User: The target is a YwbE family protein: MTITERREVRYGALVSVVTKADQGTGSLTEGIVQDILTRSYSHPRGIKVRLRDGRVGRVEKILNQNHYT

The starting nanobody, with residues numbered sequentially, is: QVQLVESGGGLVQAGGSLRLSCAASGFTVSDYSVAWFRRAPGKEREFVAAIGALGGYPYYTDSVKGRFTISRDHAKNTVSLQMNSLRPEDTAVYYCARGKRTTTSFNSGGYPYWGQGTRVTVSA

In silico complex, binder last:
């Protein structure tokens, strides 16, 4: 289920995202949230983030809110 | 060089259990998503289960949720699929596959590396 509200996404969380390159392919990319790029309170296509490895995508699932400590 | 070798297939009665194993070489199983797909006679390969790289998050197709458990063993460098409450419709050749780094796909086209498969037959 896509995460559409910005408040559900925390910096440092482990998430799975759909990258632009993988839209429509059924692929998910895991990473740790570095930046939350969506400025609005919500977005119908999902909250866009940048992962610490530089990849960008819209959050599909939050795997662990406290992964990086 | 990347290799994946499946084992643990066989003939089992409906309601029974099997444990499949995917032995990996040329990579560490915790660095990549590893998935199980299956192909029944006359059908296309379908997604069964995957274990994600970073957090070990399990993914399952709906028809196997609650019955199958995917896990990995770092010491043996293997990924396992515990299959309980088996049904005749679970009859298939089961394949393990390795994705790109930290990427899990629910489509077979997202996987560059495959094993040769292990046959599972579930009799009524």
């Amino acid at each position: 289920m896509t995460i559409t509200e910005r408040r559900e996404v925390r910096y440092g969380a482990l998430v799975s995202v759909v990258t632009k390159a993988d839209q429509g392919t059924g692929s998910l990319t895991e990473g740790i949230v570095q930046d939350i790029l969506t400025r609005s309170y919500s977005h119908p296509r999902g909250i866009k983030v940048r992962l610490r490895d530089g990849r960008v995508g819209r959050v599909e699932k939050i795997l662990n809110q406290n992964h990086y400590t | 060089q990347v290799q994946l070798v499946e084992s643990g297939g066989g003939l089992v009665q409906a309601g029974g259990s099997l444990r499949l194993s995917c032995a990996a070489s040329g990579f560490t199983v915790s660095d990549y998503s590893v998935a199980w797909f299956r192909r029944a006679p006359g059908k296309e390969r379908e997604f069964v289960a995957a274990i994600g790289a970073l957090g070990g998050y399990p993914y399952y197709t709906d028809s196997v949720k609650g019955r199958f458990t995917i896990s990995r063993d770092h010491a043996k460098n293997t990924v396992s699929l515990q299959m309980n409450s088996l049904r005749p419709e679970d009859t298939a050749v089961y394949y393990c596959a390795r994705g790109k780094r930290t990427t899990t796909s629910f489509n077979s086209g997202g996987y560059p590396y495959w094993g040769q498969g292990t046959r599972v037959t579930v009799s009524a």

Expert: Every gain, loss or lack of effect described here, like every structure, is computed rather than measured.

User: What does p.Ser105Gln do in the binder's CDR3?

Expert: It is predicted to be neutral. Serine hydrogen-bonds to target Ser27, and the longer but still polar glutamine does the same. The starting design remains the reference, the best design so far, on which each variant is built.

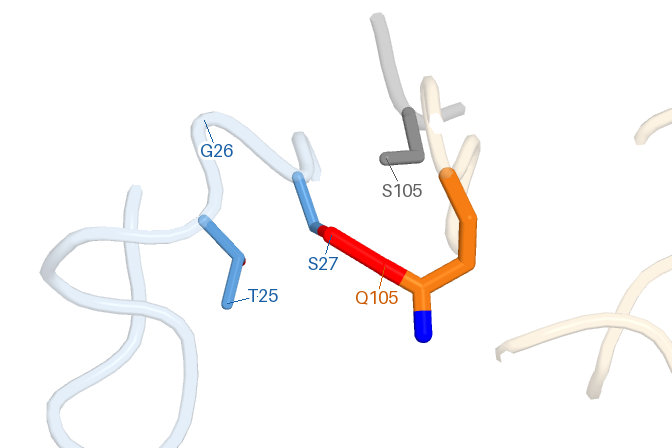
The p.Ser105Gln change beside target Thr25, Gly26 and Ser27, with the old side chain gray, the new one orange and target residues blue. Each close-up shows one of several predicted models, with close polar atoms joined by dashes; the text counts only contacts that most of the models share.

User: And p.Tyr57Trp + p.Ser105Leu?

Expert: This variant comes out behind in the prediction. In the reference, CDR2's Tyr57 rests against target Lys61 and Leu63, while binder Ser105 bonds to target Ser27. The variant cannot be placed reliably, so contacts cannot show which change is responsible.

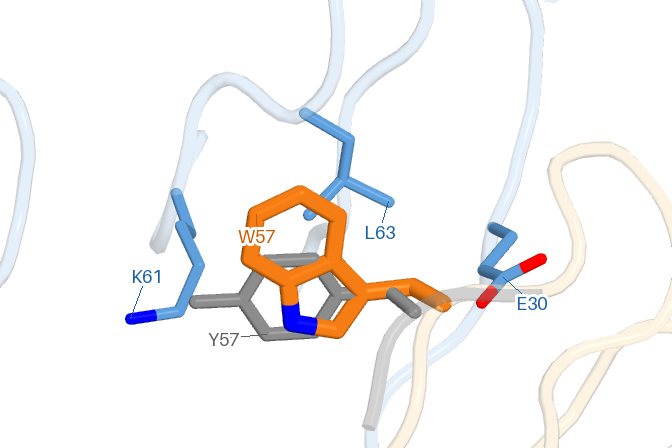
The p.Tyr57Trp change with target Glu30, Lys61 and Leu63.

User: What about p.Thr104Val?

Expert: It is predicted to be beneficial and becomes the reference. Either residue at this CDR3 position pairs its backbone with that of target Leu28. Valine favors extended backbones, which may suit pairing with a target strand. The contacts themselves do not explain the gain: binder Leu54 and Thr103 lose hydrogen bonds to target Glu30 and Thr29, and binder Tyr59 leaves target Leu28.

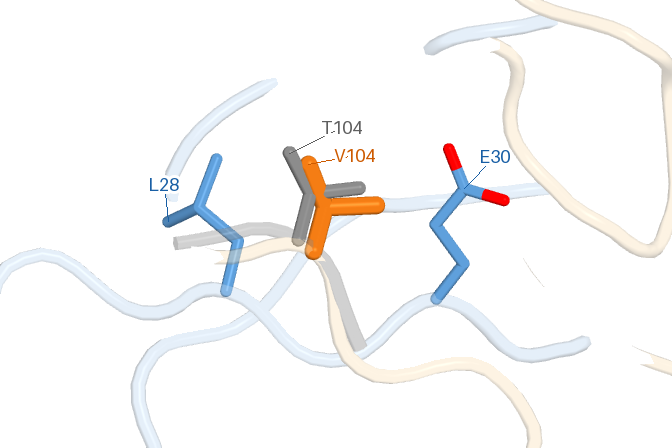
The p.Thr104Val change with target Leu28 and Glu30.

User: How does p.Gly110Arg fare?

Expert: The change is predicted to be tolerated, and the reference stands. This CDR3 glycine has no lasting target contact, whereas arginine reaches target Thr25, and binder Ser105 adds a hydrogen bond to the backbone of target Gly26. Extra contacts need not bring an advantage.

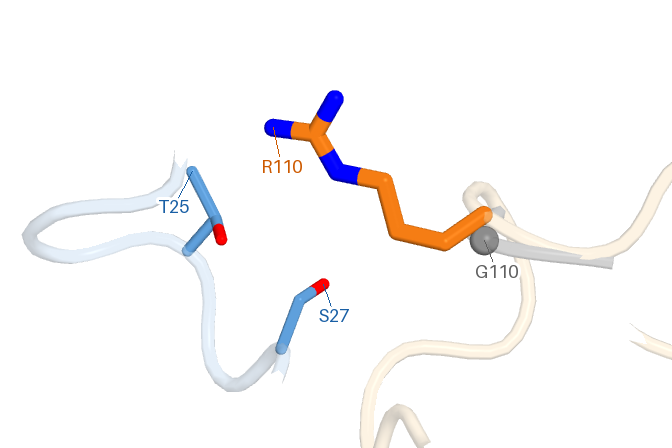
The p.Gly110Arg change with target Thr25 and Ser27.

User: What happens with p.Tyr57Val?

Expert: It comes out level in the prediction and is not kept. Valine retains tyrosine's contact with target Leu63 but not Lys61, and binder Thr103 regains its bond to target Thr29. A smaller hydrophobic side chain seems sufficient here.

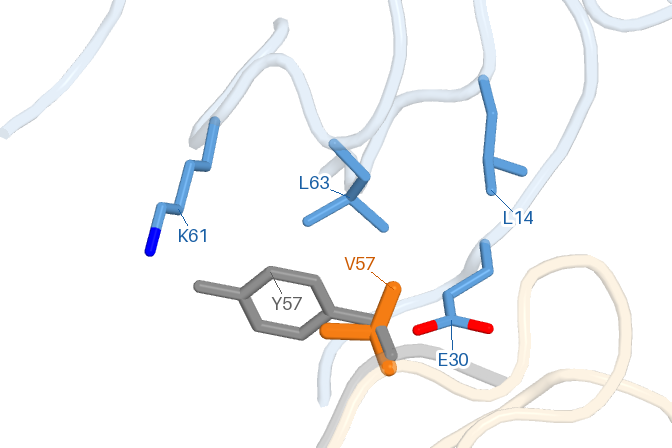
The p.Tyr57Val change with target Leu14, Glu30, Lys61 and Leu63.

User: And p.Gly55Pro, in CDR2?

Expert: This is predicted to destabilize the complex. Glycine only grazes target Leu14 and His67. Proline settles against target Leu14 and Tyr68, but binder Leu54 loses its packing with target Leu14 and Gly31. The rigid ring may reshape the loop at its neighbor's expense.

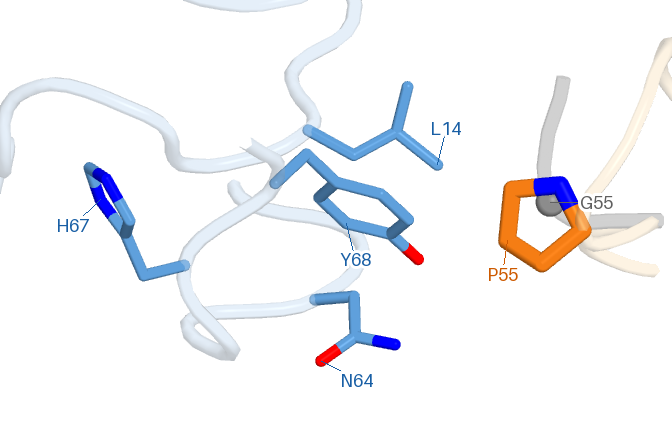
The p.Gly55Pro change with target Leu14, Asn64, His67 and Tyr68.

User: What of p.Gly55Ile + p.Arg101His?

Expert: The pair is predicted to be deleterious. Isoleucine lies against target Leu14, while binder Leu54 again loses target Gly31. In CDR3, Arg101 forms a salt bridge with target Asp53 and sits near the like-charged target Arg55; histidine loses the bridge and just brushes that arginine. Either change could account for the decline.

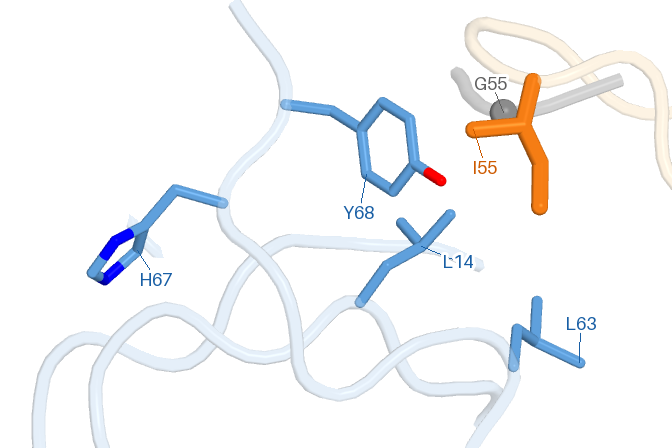
The p.Gly55Ile change with target Leu14, Leu63, His67 and Tyr68.

User: How about p.Leu54Arg + p.Tyr57Leu?

Expert: It comes out far behind in the prediction, with no dependable binding arrangement. In the reference, Leu54 nestles against target Leu14, Glu30 and Gly31, and Tyr57 against target Lys61 and Leu63. Since binder position 57 accepts valine, the likelier culprit is a charged arginine on a partly hydrophobic patch, though this variant does not isolate it.

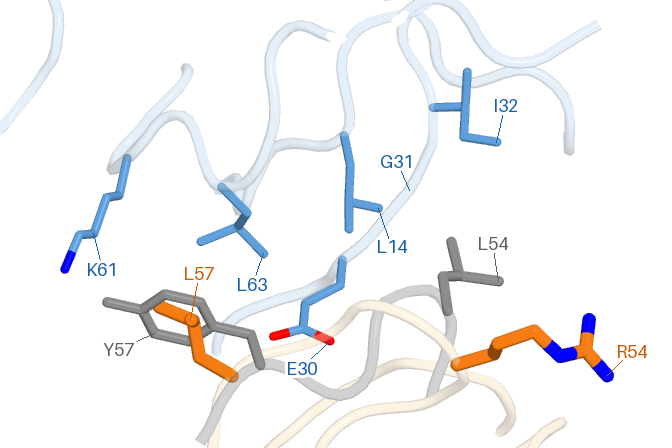
The p.Leu54Arg + p.Tyr57Leu changes with target Leu14, Glu30, Gly31, Ile32, Lys61 and Leu63.

User: What does p.Thr102Tyr do?

Expert: Its predicted effect is neutral, so threonine stays. Tyrosine preserves this CDR3 position's backbone pairing with target Glu30, loses threonine's other contacts there, and leans on target Arg55 instead of hydrogen-bonding to it. Binder Arg101 also loses its salt bridge. The backbone pairing may matter more than the side chain.

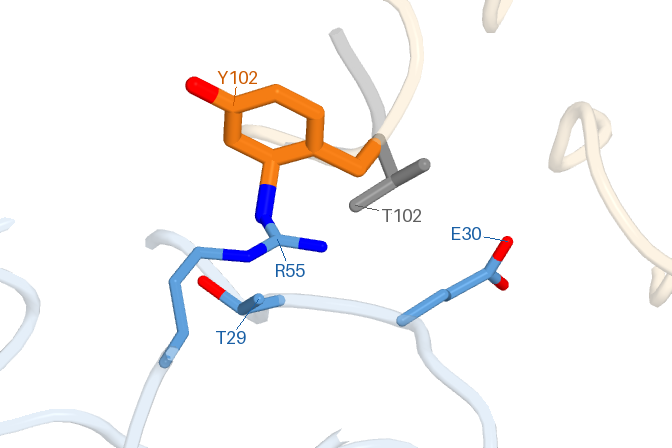
The p.Thr102Tyr change with target Thr29, Glu30 and Arg55.

User: And p.Leu54Ala?

Expert: This is predicted to be damaging. Where leucine covers target Leu14, Glu30 and Gly31, alanine scarcely reaches the first two, and binder Tyr57 loses target Lys61. This suggests that the patch needs hydrophobic bulk.

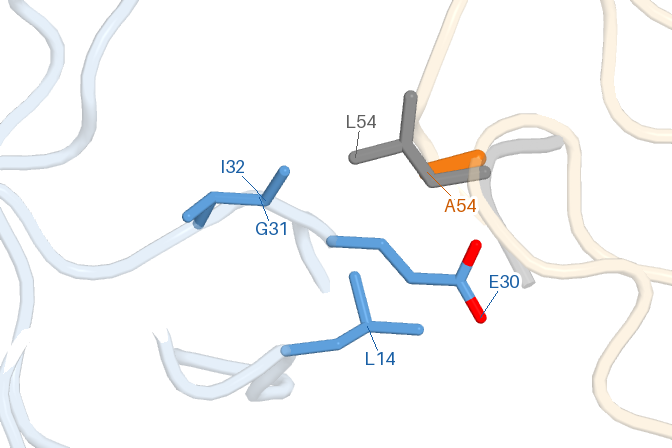
The p.Leu54Ala change with target Leu14, Glu30, Gly31 and Ile32.

User: What about p.Gly52Lys + p.Ser105Ala?

Expert: Together they are predicted to destabilize the complex severely, and no trustworthy pose emerges. CDR2's Gly52 lightly touches target Glu30, so lysine may lack room despite its complementary charge. Alanine also removes the hydroxyl available to target Ser27. Their contributions cannot be separated.

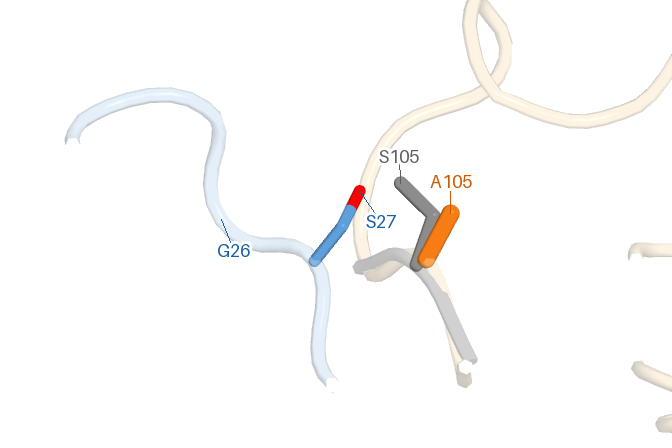
The p.Ser105Ala change with target Gly26 and Ser27, the variant overlaid on the reference's pose.

User: How does p.Tyr57Asp + p.Phe106Met compare?

Expert: It falls behind in the prediction. Aspartate keeps contact with target Leu63 and adds a backbone bond to it, but loses target Lys61. In CDR3, methionine retains phenylalanine's backbone bond to target Gly26 but not its packing against target Leu28. Binder Tyr59 picks up both lost partners, apparently without compensating.

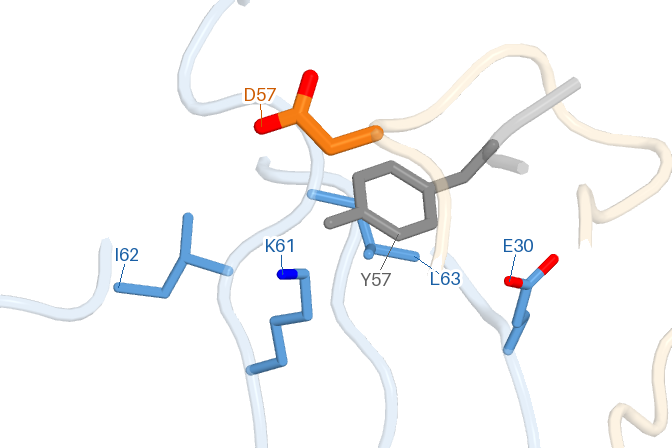
The p.Tyr57Asp change with target Glu30, Lys61, Ile62 and Leu63.

User: And p.Gly52Tyr + p.Phe106Val?

Expert: This combination is predicted to be deleterious. The new tyrosine presses against target Glu30, which glycine only skims, and CDR2's contacts rearrange, with binder Tyr59 losing its hydrogen bond to that glutamate. Valine keeps the backbone bond to target Gly26 but, like methionine, loses target Leu28. Both changes may contribute.

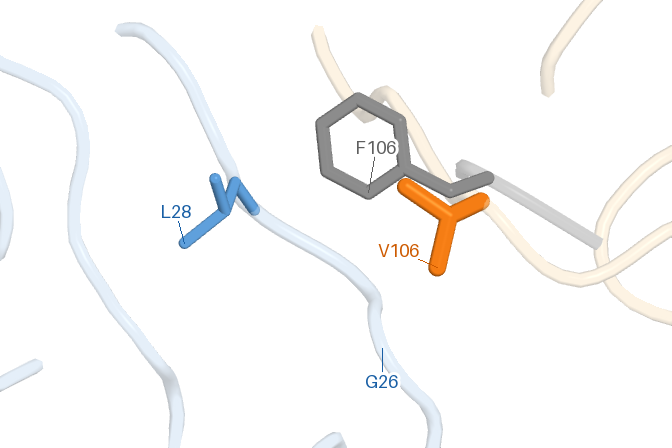
The p.Phe106Val change with target Gly26 and Leu28.

User: What does p.Gly56Asn do?

Expert: It is predicted to be tolerated, leaving the reference unchanged. Neither residue at this CDR2 position steadily touches the target. Binder Arg101 loses its salt bridge to target Asp53 at no evident cost.

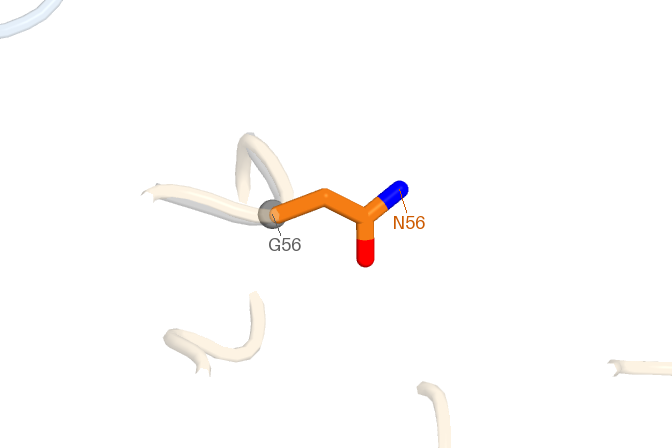
The p.Gly56Asn change, with no target residue near enough to draw.

User: And p.Gly56Asp?

Expert: This too is predicted to be neutral and is not kept. Aspartate likewise finds no steady partner. Binder Leu54 regains a backbone bond to target Glu30, and the Arg101 salt bridge again disappears, suggesting that it is dispensable.

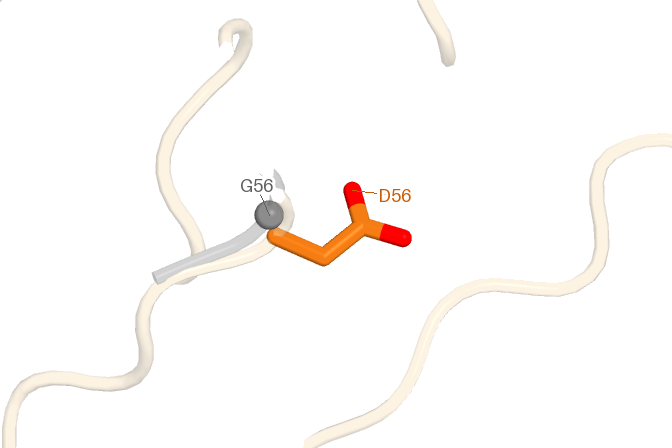
The p.Gly56Asp change, with no target residue within drawing range.

User: What about p.Lys100Gly + p.Phe106Tyr?

Expert: The pair comes out ahead in the prediction and becomes the reference. Neither lysine nor glycine at CDR3 position 100 holds a target contact. Tyrosine preserves both the backbone bond to target Gly26 and the ring's packing against target Leu28. Binder Ser105 gains a bond to that glycine's backbone, although some contacts elsewhere lapse, including the Arg101 salt bridge. Neither change can be credited alone.

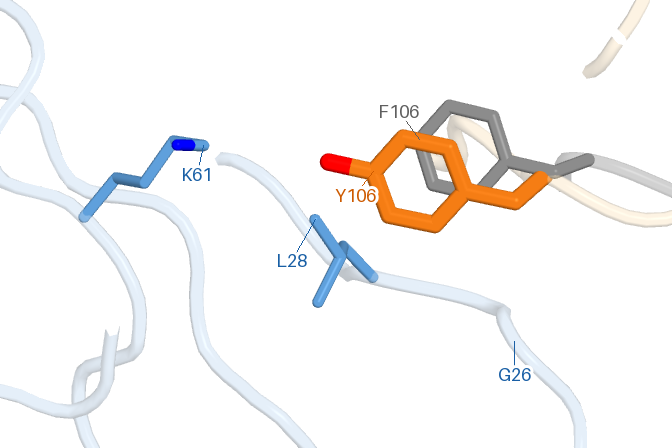
The p.Phe106Tyr change with target Gly26, Leu28 and Lys61.

User: How does p.Gly52Val + p.Thr103Ile fare?

Expert: It is predicted to be highly damaging, and its placement is too uncertain to assign contacts. In the reference, Gly52 grazes target Glu30, and CDR3's Thr103 grazes target Ser27 and Leu28. Larger, branched side chains might crowd these spots, but the cause is unresolved.

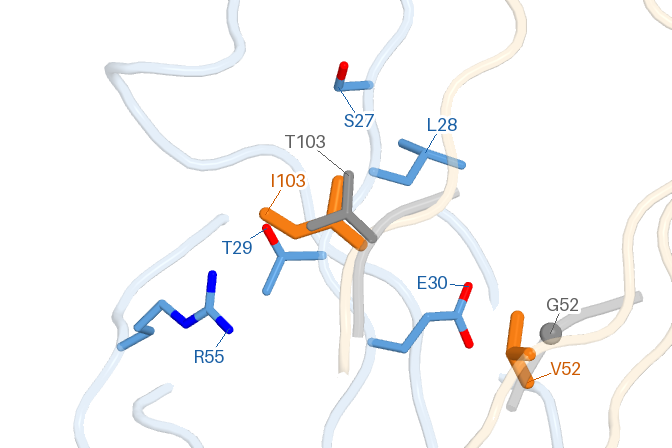
The p.Gly52Val + p.Thr103Ile changes with target Ser27, Leu28, Thr29, Glu30 and Arg55.

User: And p.Ser105Ile?

Expert: This comes out far behind in the prediction. Serine fits against target Ser27 and hydrogen-bonds to both it and the backbone of target Gly26, whereas isoleucine hardly touches either. Given that glutamine is tolerated, lost polarity seems a better explanation than size alone.

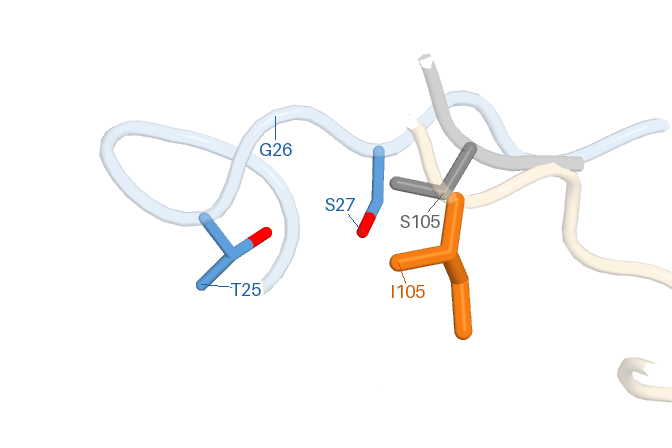
The p.Ser105Ile change with target Thr25, Gly26 and Ser27.

User: Which design is best overall?

Expert: The one carrying p.Lys100Gly + p.Thr104Val + p.Phe106Tyr comes out far ahead of the start in the prediction, with moderate confidence in its modelled interface: QVQLVESGGGLVQAGGSLRLSCAASGFTVSDYSVAWFRRAPGKEREFVAAIGALGGYPYYTDSVKGRFTISRDHAKNTVSLQMNSLRPEDTAVYYCARGGRTTVSYNSGGYPYWGQGTRVTVSA

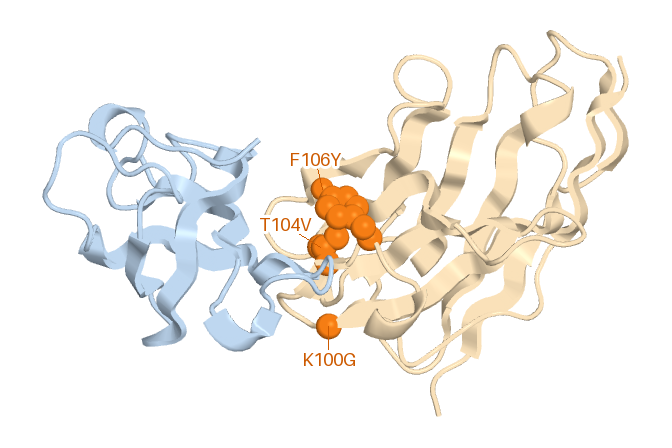
The whole final complex, with the target pale blue, the binder pale orange and side chains that differ from the start as orange spheres.

User: What does this target want from a binder?

Expert: The predictions favor a CDR3 whose backbone at positions 102, 104 and 106 pairs with target Glu30, Leu28 and Gly26, with binder Asn107 bonding to the backbone of target Thr25. Along that stretch they accept threonine or tyrosine at 102 and prefer valine at 104, a hydrogen-bonding side chain at 105 and probably an aromatic ring at 106 against target Leu28.

In CDR2, they favor leucine at 54 against target Leu14, and tyrosine or valine at 57 against target Leu63, while binder Tyr59 engages target Glu30 and Lys61. They disfavor alanine at binder position 54, proline at 55 and nonpolar residues at 105. Replacing binder Gly52 also looks risky, although that evidence comes only from paired changes.